The target was the GIY-YIG nuclease family protein from Idiomarina sp. 29L.

Target sequence: MSWFVYILKCSDNTYYTGVTKDLKRRVEEHNGDDKKAAKYTKSRRPVCLFWSEPHESRSSACQREAAIKRMRRTEKVELASGV

Starting nanobody, numbered sequentially rather than by an antibody scheme: QVQLVESGGGLVQAGGSLRLSCAASGSSLSFYSFGWYRQAPGKQRDFLAVIASQGVTDYADSVKGRFTISRDNAKNTAYLQMNSLKVEDTAVYYCAAKRLGTRAPSYWGQGTQVTVSS

This is the structural model for those sequences.
């Protein structure tokens, strides 16, 4: 079972980065589950999947997540567009 | 191997509209994001717009509200609708495609010239 690092685009046009084993479930939780959603995304619904990357391990996904969280907005956008 | 060919560029008067196309061949692009970029002479290439494989878009501030990116996966084609064109939009326009969720190199088209006259 793969891990995923992912980026959501929020309704205020900001980005949220996370890790999960199930992209569809996690996006649904962010949009509809007040207890399981992150505070950041709950206040910025709806959120949409913008980018994802599969990883073989949780450790690899978490390292990538941390690196992406340090990126500027333009770097995150270009990650998805392929610059 | 993916090859991208831009079309739809040309000469247009300020205030006018153009629609650029980016036709892909060699592979289905349903797993790819598309981006549009432009480069004016003597300047660095500027990001304009991206559409993710799931259809989510983003834009550079300079074109937000005037340009719209879209895609038609059945035709393996991405589009850039450009409205309210300004002389400052004069450039060579490039499309790029990147497979979602990888670090693989992007594919680029050859570019199409857009010239906006006053």
């Amino acid at each position: 079972m793969s891990w995923f690092v992912y980026i959501l685009k929020c309704s205020d046009n900001t980005y949220y980065t996370g890790v999960t084993k199930d992209l569809k479930r996690r996006v649904e939780e962010h949009n509809g589950d007040d207890k399981k959603a992150a505070k950041y995304t709950k206040s910025r619904r709806p959120v949409c999947l913008f980018w994802s990357e599969p990883h073989e391990s949780r450790s690899s996904a978490c390292q990538r997540e941390a690196a992406i969280k340090r990126m500027r907005r333009t770097e995150k956008v270009e990650l998805a567009s392929g610059v | 191997q993916v090859q991208l060919v831009e079309s739809g560029g040309g000469l247009v008067q300020a205030g006018g509209s153009l629609r650029l196309s980016c036709a892909a061949s060699g592979s289905s692009l349903s797993f790819y994001s598309f981006g549009w970029y432009r480069q004016a002479p003597g300047k660095q290439r500027d990001f304009l717009a991206v559409i993710a494989s799931q259809g989510v878009t983003d834009y550079a501030d300079s074109v937000k509200g005037r340009f719209t990116i879209s895609r038609d996966n059945a035709k393996n084609t991405a589009y850039l609708q450009m409205n309210s064109l300004k002389v400052e939009d004069t450039a060579v326009y490039y499309c790029a495609a990147k497979r979602l969720g990888t670090r693989a190199p992007s594919y680029w088209g050859q570019g199409t010239q857009v010239t906006v006259s006053s």

All structures and changes in binding described here were computed, and none was measured.

The first round tried L100I in the binder's CDR3, and predicted affinity stayed about level. The starting nanobody had no reliable placement on the target, whereas the variant was modelled with I100 against target W51. That gave the hydrophobic side chain a plausible partner but no clear advantage, so the starting sequence remained the working design.

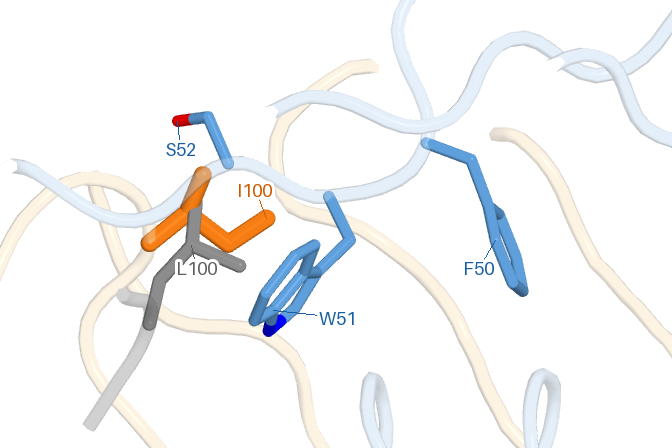
L100I is shown near target F50, W51 and S52, with the old side chain in gray, the new one in orange and target residues in blue. Only one of the repeated predictions is pictured each time, with dashes for its possible hydrogen bonds; the text follows the consensus of the predictions, so the two can differ.

With G35Q, in CDR1, computed binding went down. The swap put a long polar side chain where there had been none, but neither version docked convincingly, so no particular contact could be blamed. G35 stayed.

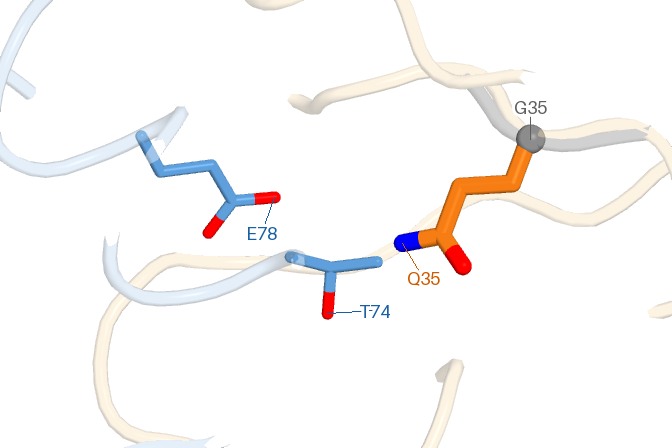
G35Q is shown with target T74 and E78, the old binder laid onto the new pose.

Next came G101Y in CDR3, and the predicted effect was negative. Replacing glycine with tyrosine adds bulk and restricts the backbone, either of which might have troubled the loop. With the binding mode uncertain before and after, that was only a guess, and the swap was dropped.

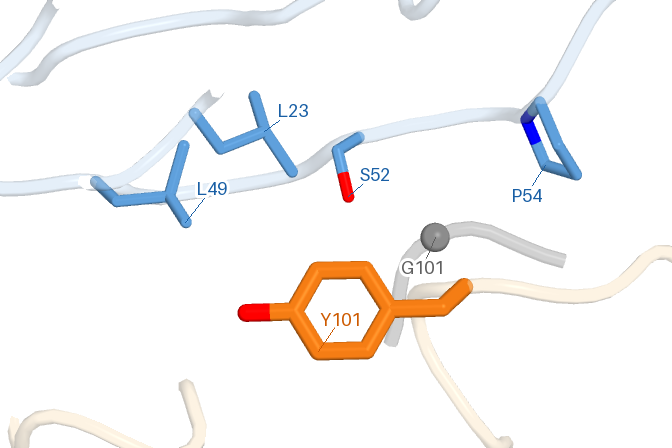
G101Y is shown with target L23, L49, S52 and P54, the old binder laid onto the new pose.

Round four tested L100K, which was expected to reduce affinity. Unlike isoleucine, lysine left the nanobody without a dependable position on the target. A charged tip may have been a poor match for the surroundings of target W51, though there were no trustworthy contacts to confirm it. Leucine was retained.

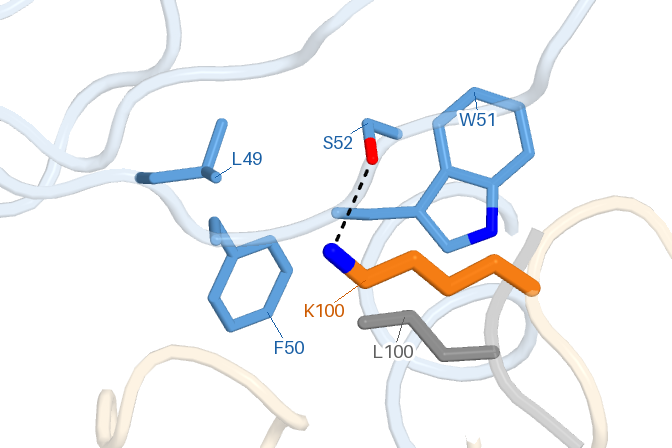
L100K is shown beside target L49, F50, W51 and S52.

In CDR2, D58Q made predicted affinity fall. Glutamine removed a negative charge and lengthened the side chain by one carbon. Both complexes were too uncertain to show which change mattered, and the working design kept its aspartate.

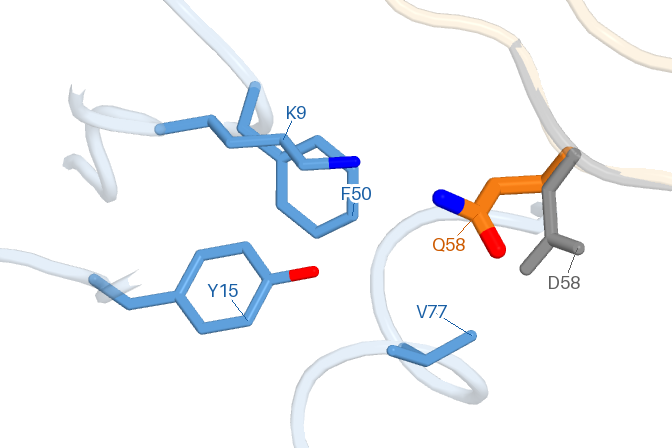
D58Q is shown with target K9, Y15, F50 and V77, the old binder laid onto the new pose.

D58N followed, and it was expected to hurt binding as well. Again no settled arrangement emerged, but the comparison was useful because asparagine is nearly the same size and shape as aspartate. Together, the two rejected amides suggested that the charge at binder position 58 mattered.

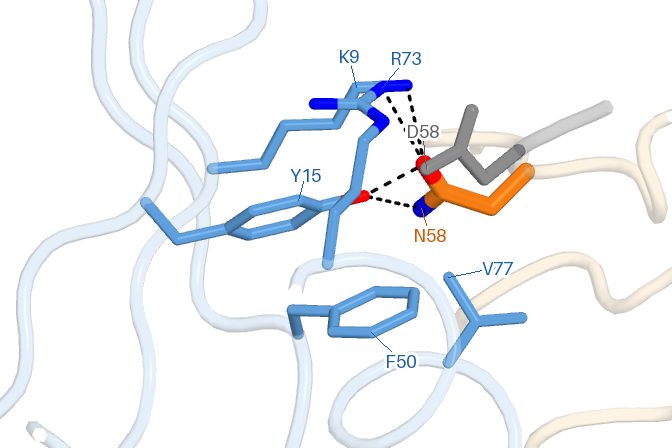
D58N is shown among target K9, Y15, F50, R73 and V77.

Round seven introduced A96P at the base of CDR3, and predicted affinity rose sharply. The nanobody now took up a well-defined position on the target, yet P96 itself only grazed target S81. So small a contact could hardly explain so large a gain. Proline restricts the backbone, and one reasonable inference was that it set CDR3 in a shape that let other residues engage. The A96P variant became the working design.

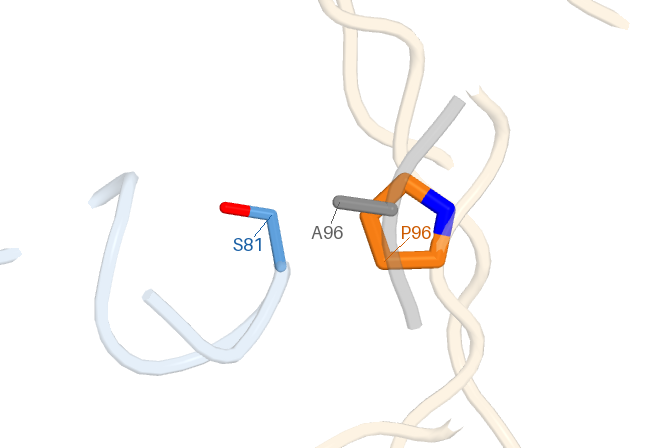
A96P is shown next to target S81.

On that background, A52T in CDR2 had a positive predicted effect. Alanine already rested against target F50, and threonine kept that contact with a larger, branched side chain. Elsewhere, binder V56 came into contact with target F50 and binder L100 with target A80, while the backbone of binder G101 lost a hydrogen bond to target S52. A snugger fit of CDR2 around the exposed aromatic ring may have outweighed that loss. T52 was carried forward alongside P96.

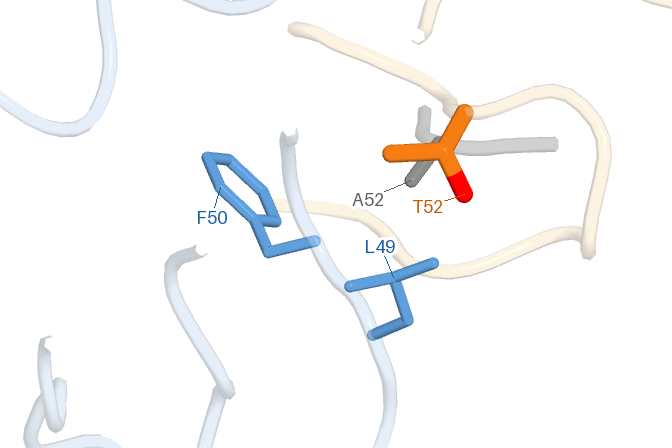
A52T is shown beside target L49 and F50.

Computed binding went down with the next swap, L100Y. Leucine had leaned on target A80 in a helix, whereas tyrosine lay against the strand residues L49, F50 and W51. Binder R103 also changed partners, gaining a salt bridge with target E53 and losing its hydrogen bond to the backbone of P54. An aromatic ring on a hydrophobic patch looked reasonable, and the contacts alone did not account for the decline. The working design kept L100.

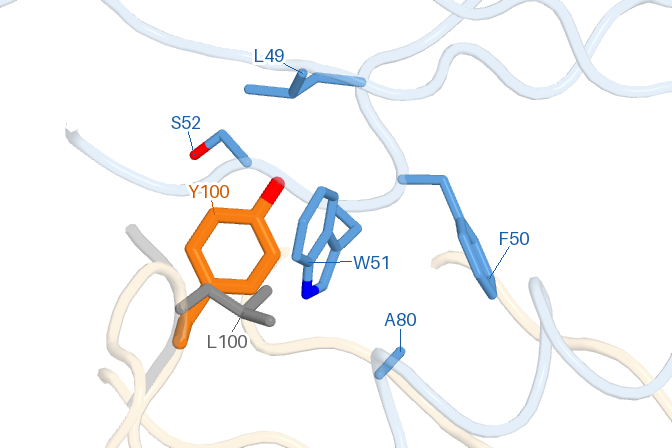
L100Y is shown with target L49, F50, W51, S52 and A80.

Round ten tried D58G, and predicted affinity fell steeply. In the working design, binder D58 formed salt bridges with target K9 and R73, made a hydrogen bond to Y15 and sat against V77. Glycine could supply none of those side-chain interactions, and the complex no longer had a credible binding mode. The aspartate appeared to be an anchor, so it stayed.

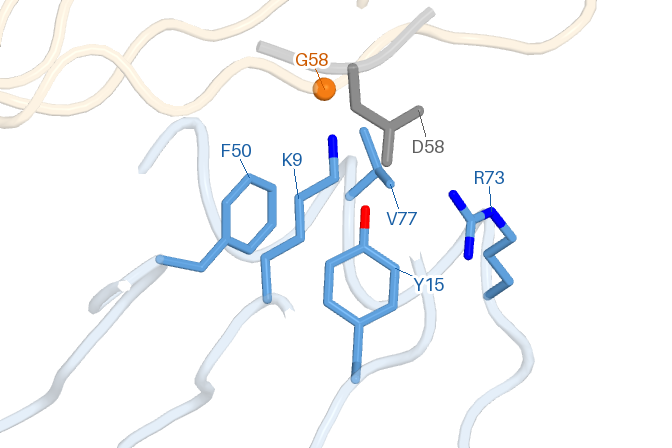
D58G is shown with target K9, Y15, F50, R73 and V77.

D58P likewise had a strongly negative predicted effect. Proline offered some hydrocarbon surface, but nothing to pair with the target's two positive charges or the hydroxyl of Y15, and the docking again became unreliable. It might also have distorted the backbone, although the glycine result suggested that losing the carboxylate was damaging enough. The swap was discarded.

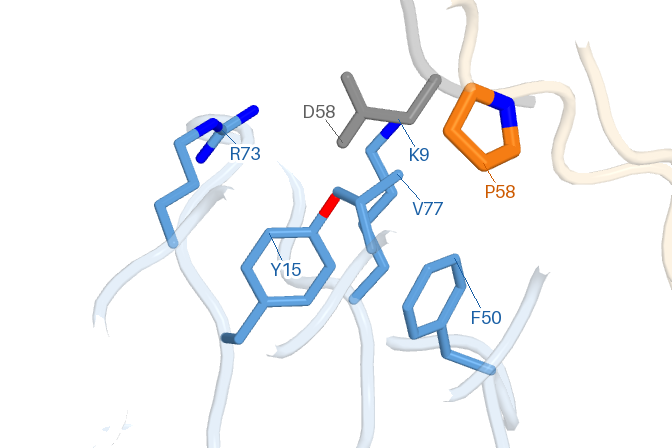
D58P is shown among target K9, Y15, F50, R73 and V77.

The charge was then reversed with D58R, which was expected to reduce affinity greatly. A long, positive side chain replaced the one that had bridged target K9 and R73, and the well-defined placement was lost. Repulsion was plausible, but the explanation that covered glutamine, asparagine, glycine, proline and arginine alike was the missing negative charge. D58 was kept.

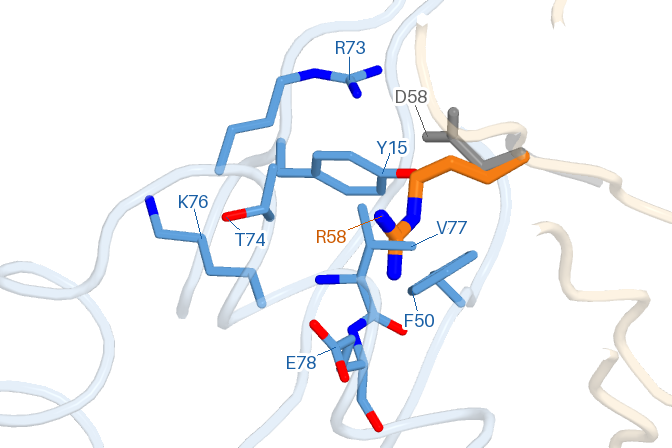
D58R is shown with target Y15, F50, R73, T74, K76, V77 and E78, the variant laid onto the earlier design's pose.

Back in CDR3, L100N left computed binding essentially unchanged. Asparagine gave up leucine's contact with target A80, formed hydrogen bonds to the backbone of F50 and S52, and touched W51. Meanwhile, binder S33 lost its hydrogen bond to the backbone of target A80. The site could evidently accommodate a small polar group able to pair with the strand, but gains and losses seemed to cancel. The swap was not adopted.

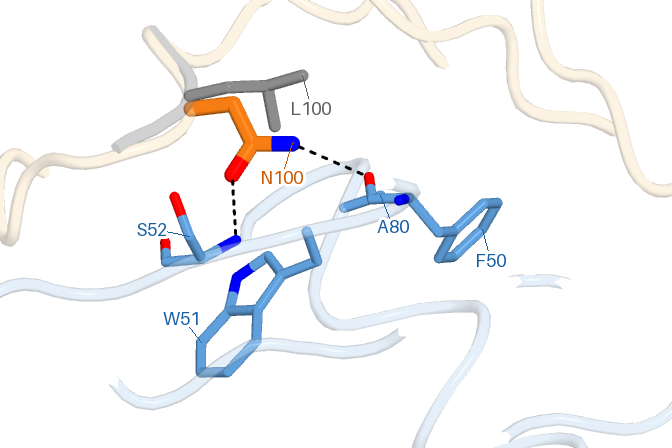
L100N is shown beside target F50, W51, S52 and A80.

Round fourteen tested L100F, and predicted affinity rose. Phenylalanine traded leucine's contact with target A80 for the broader surface of L49, F50 and W51, and it came out ahead even though the hydrogen bond from binder S33 to the A80 backbone disappeared. Tyrosine had reached the same three residues on the same background and fared worse than leucine, so covering the patch was not sufficient. The two rings differ only by a hydroxyl, which may have been costly to bury or may have nudged the loop out of its preferred fit. F100 joined the working design.

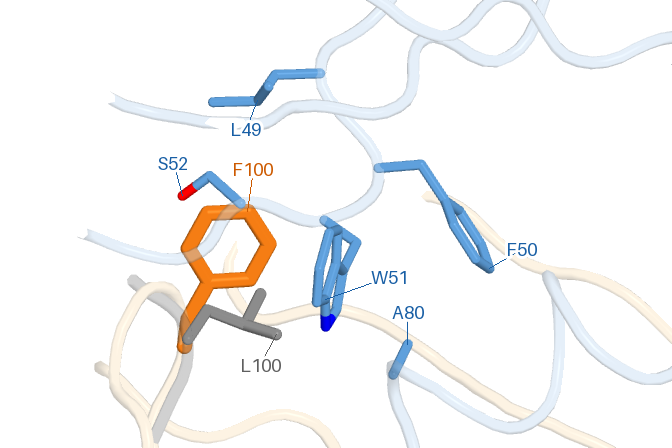
L100F is shown with target L49, F50, W51, S52 and A80.

F31D, in CDR1, made no appreciable difference to predicted affinity. Neither phenylalanine nor aspartate had a consistent contact with the target, which probably explained why such a drastic change in chemistry mattered so little. F31 was left in place.

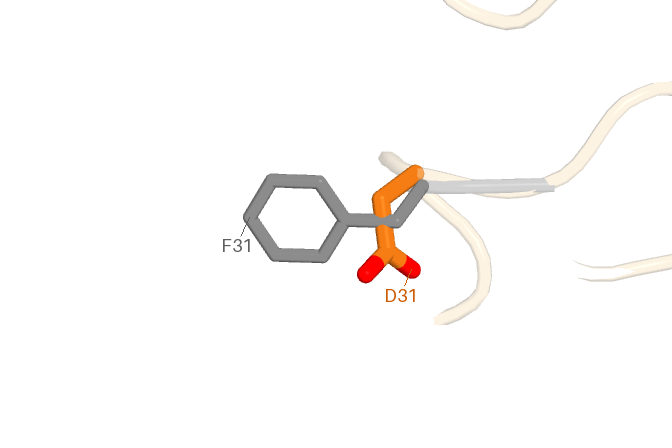
F31D is shown with no target residue close enough to be drawn.

For V56I in CDR2, the predicted effect was about neutral. Valine and isoleucine both nestled against target K9, C48 and F50, so the extra carbon found no new partner. The variant also showed a salt bridge between binder D58 and target K9, which the working design did not clearly retain at this stage, but that brought no overall gain. Valine stayed.

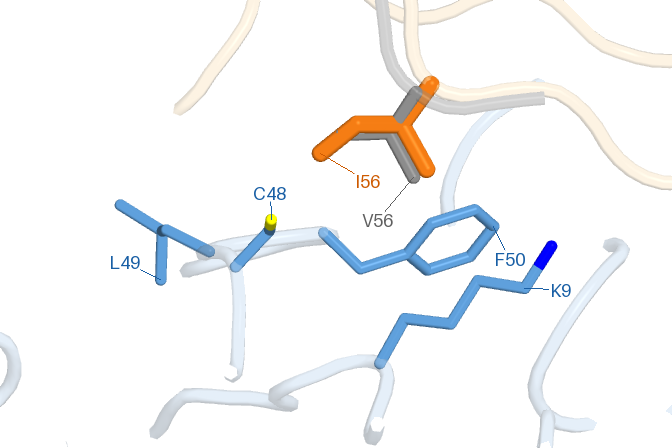
V56I is shown beside target K9, C48, L49 and F50.

The best design overall carried A52T, A96P and L100F. Its predicted binding was far better than that of the starting nanobody, and its interface was modelled with confidence.

Final sequence: QVQLVESGGGLVQAGGSLRLSCAASGSSLSFYSFGWYRQAPGKQRDFLAVITSQGVTDYADSVKGRFTISRDNAKNTAYLQMNSLKVEDTAVYYCPAKRFGTRAPSYWGQGTQVTVSS

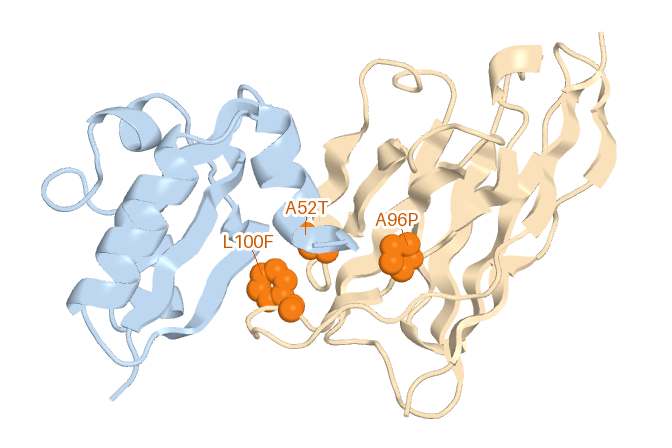
The whole final complex is shown with the target in pale blue, the binder in pale orange and the side chains that differ from the start as orange spheres.

For this target, the predictions favored a binder that combined a charged anchor with hydrophobic cover for the strand around target F50. The anchor was binder D58, which in the final model paired with target R73, formed a hydrogen bond to Y15 and touched V77, with K9 as another charged partner in related models. The cover came from binder V50, T52 and V56 around target F50, and from binder F100 across L49, F50 and W51. Threonine was preferred to alanine at position 52, either valine or isoleucine suited 56, and phenylalanine was the strongest choice tried at 100. Proline at 96 gave the largest predicted gain, probably by shaping CDR3.

Several binder residues that were never varied completed the modelled interface. In the framework, Y37 made hydrogen bonds to target E78 and S81, and F47 lay against V77 and E78. The backbone of T57 bonded to target K9. In CDR3, R103 rested on target E53 and made hydrogen bonds to H55 and the P54 backbone, while S106 bonded to the backbone of S81.

The predictions argued most strongly against removing or reversing the negative charge at binder position 58. They also disfavored tyrosine at 100 and, on the less certain starting background, lysine at 100, glutamine at 35 and tyrosine at 101. Position 31 made no lasting contact with the target and offered no predicted gain from the one swap tried there.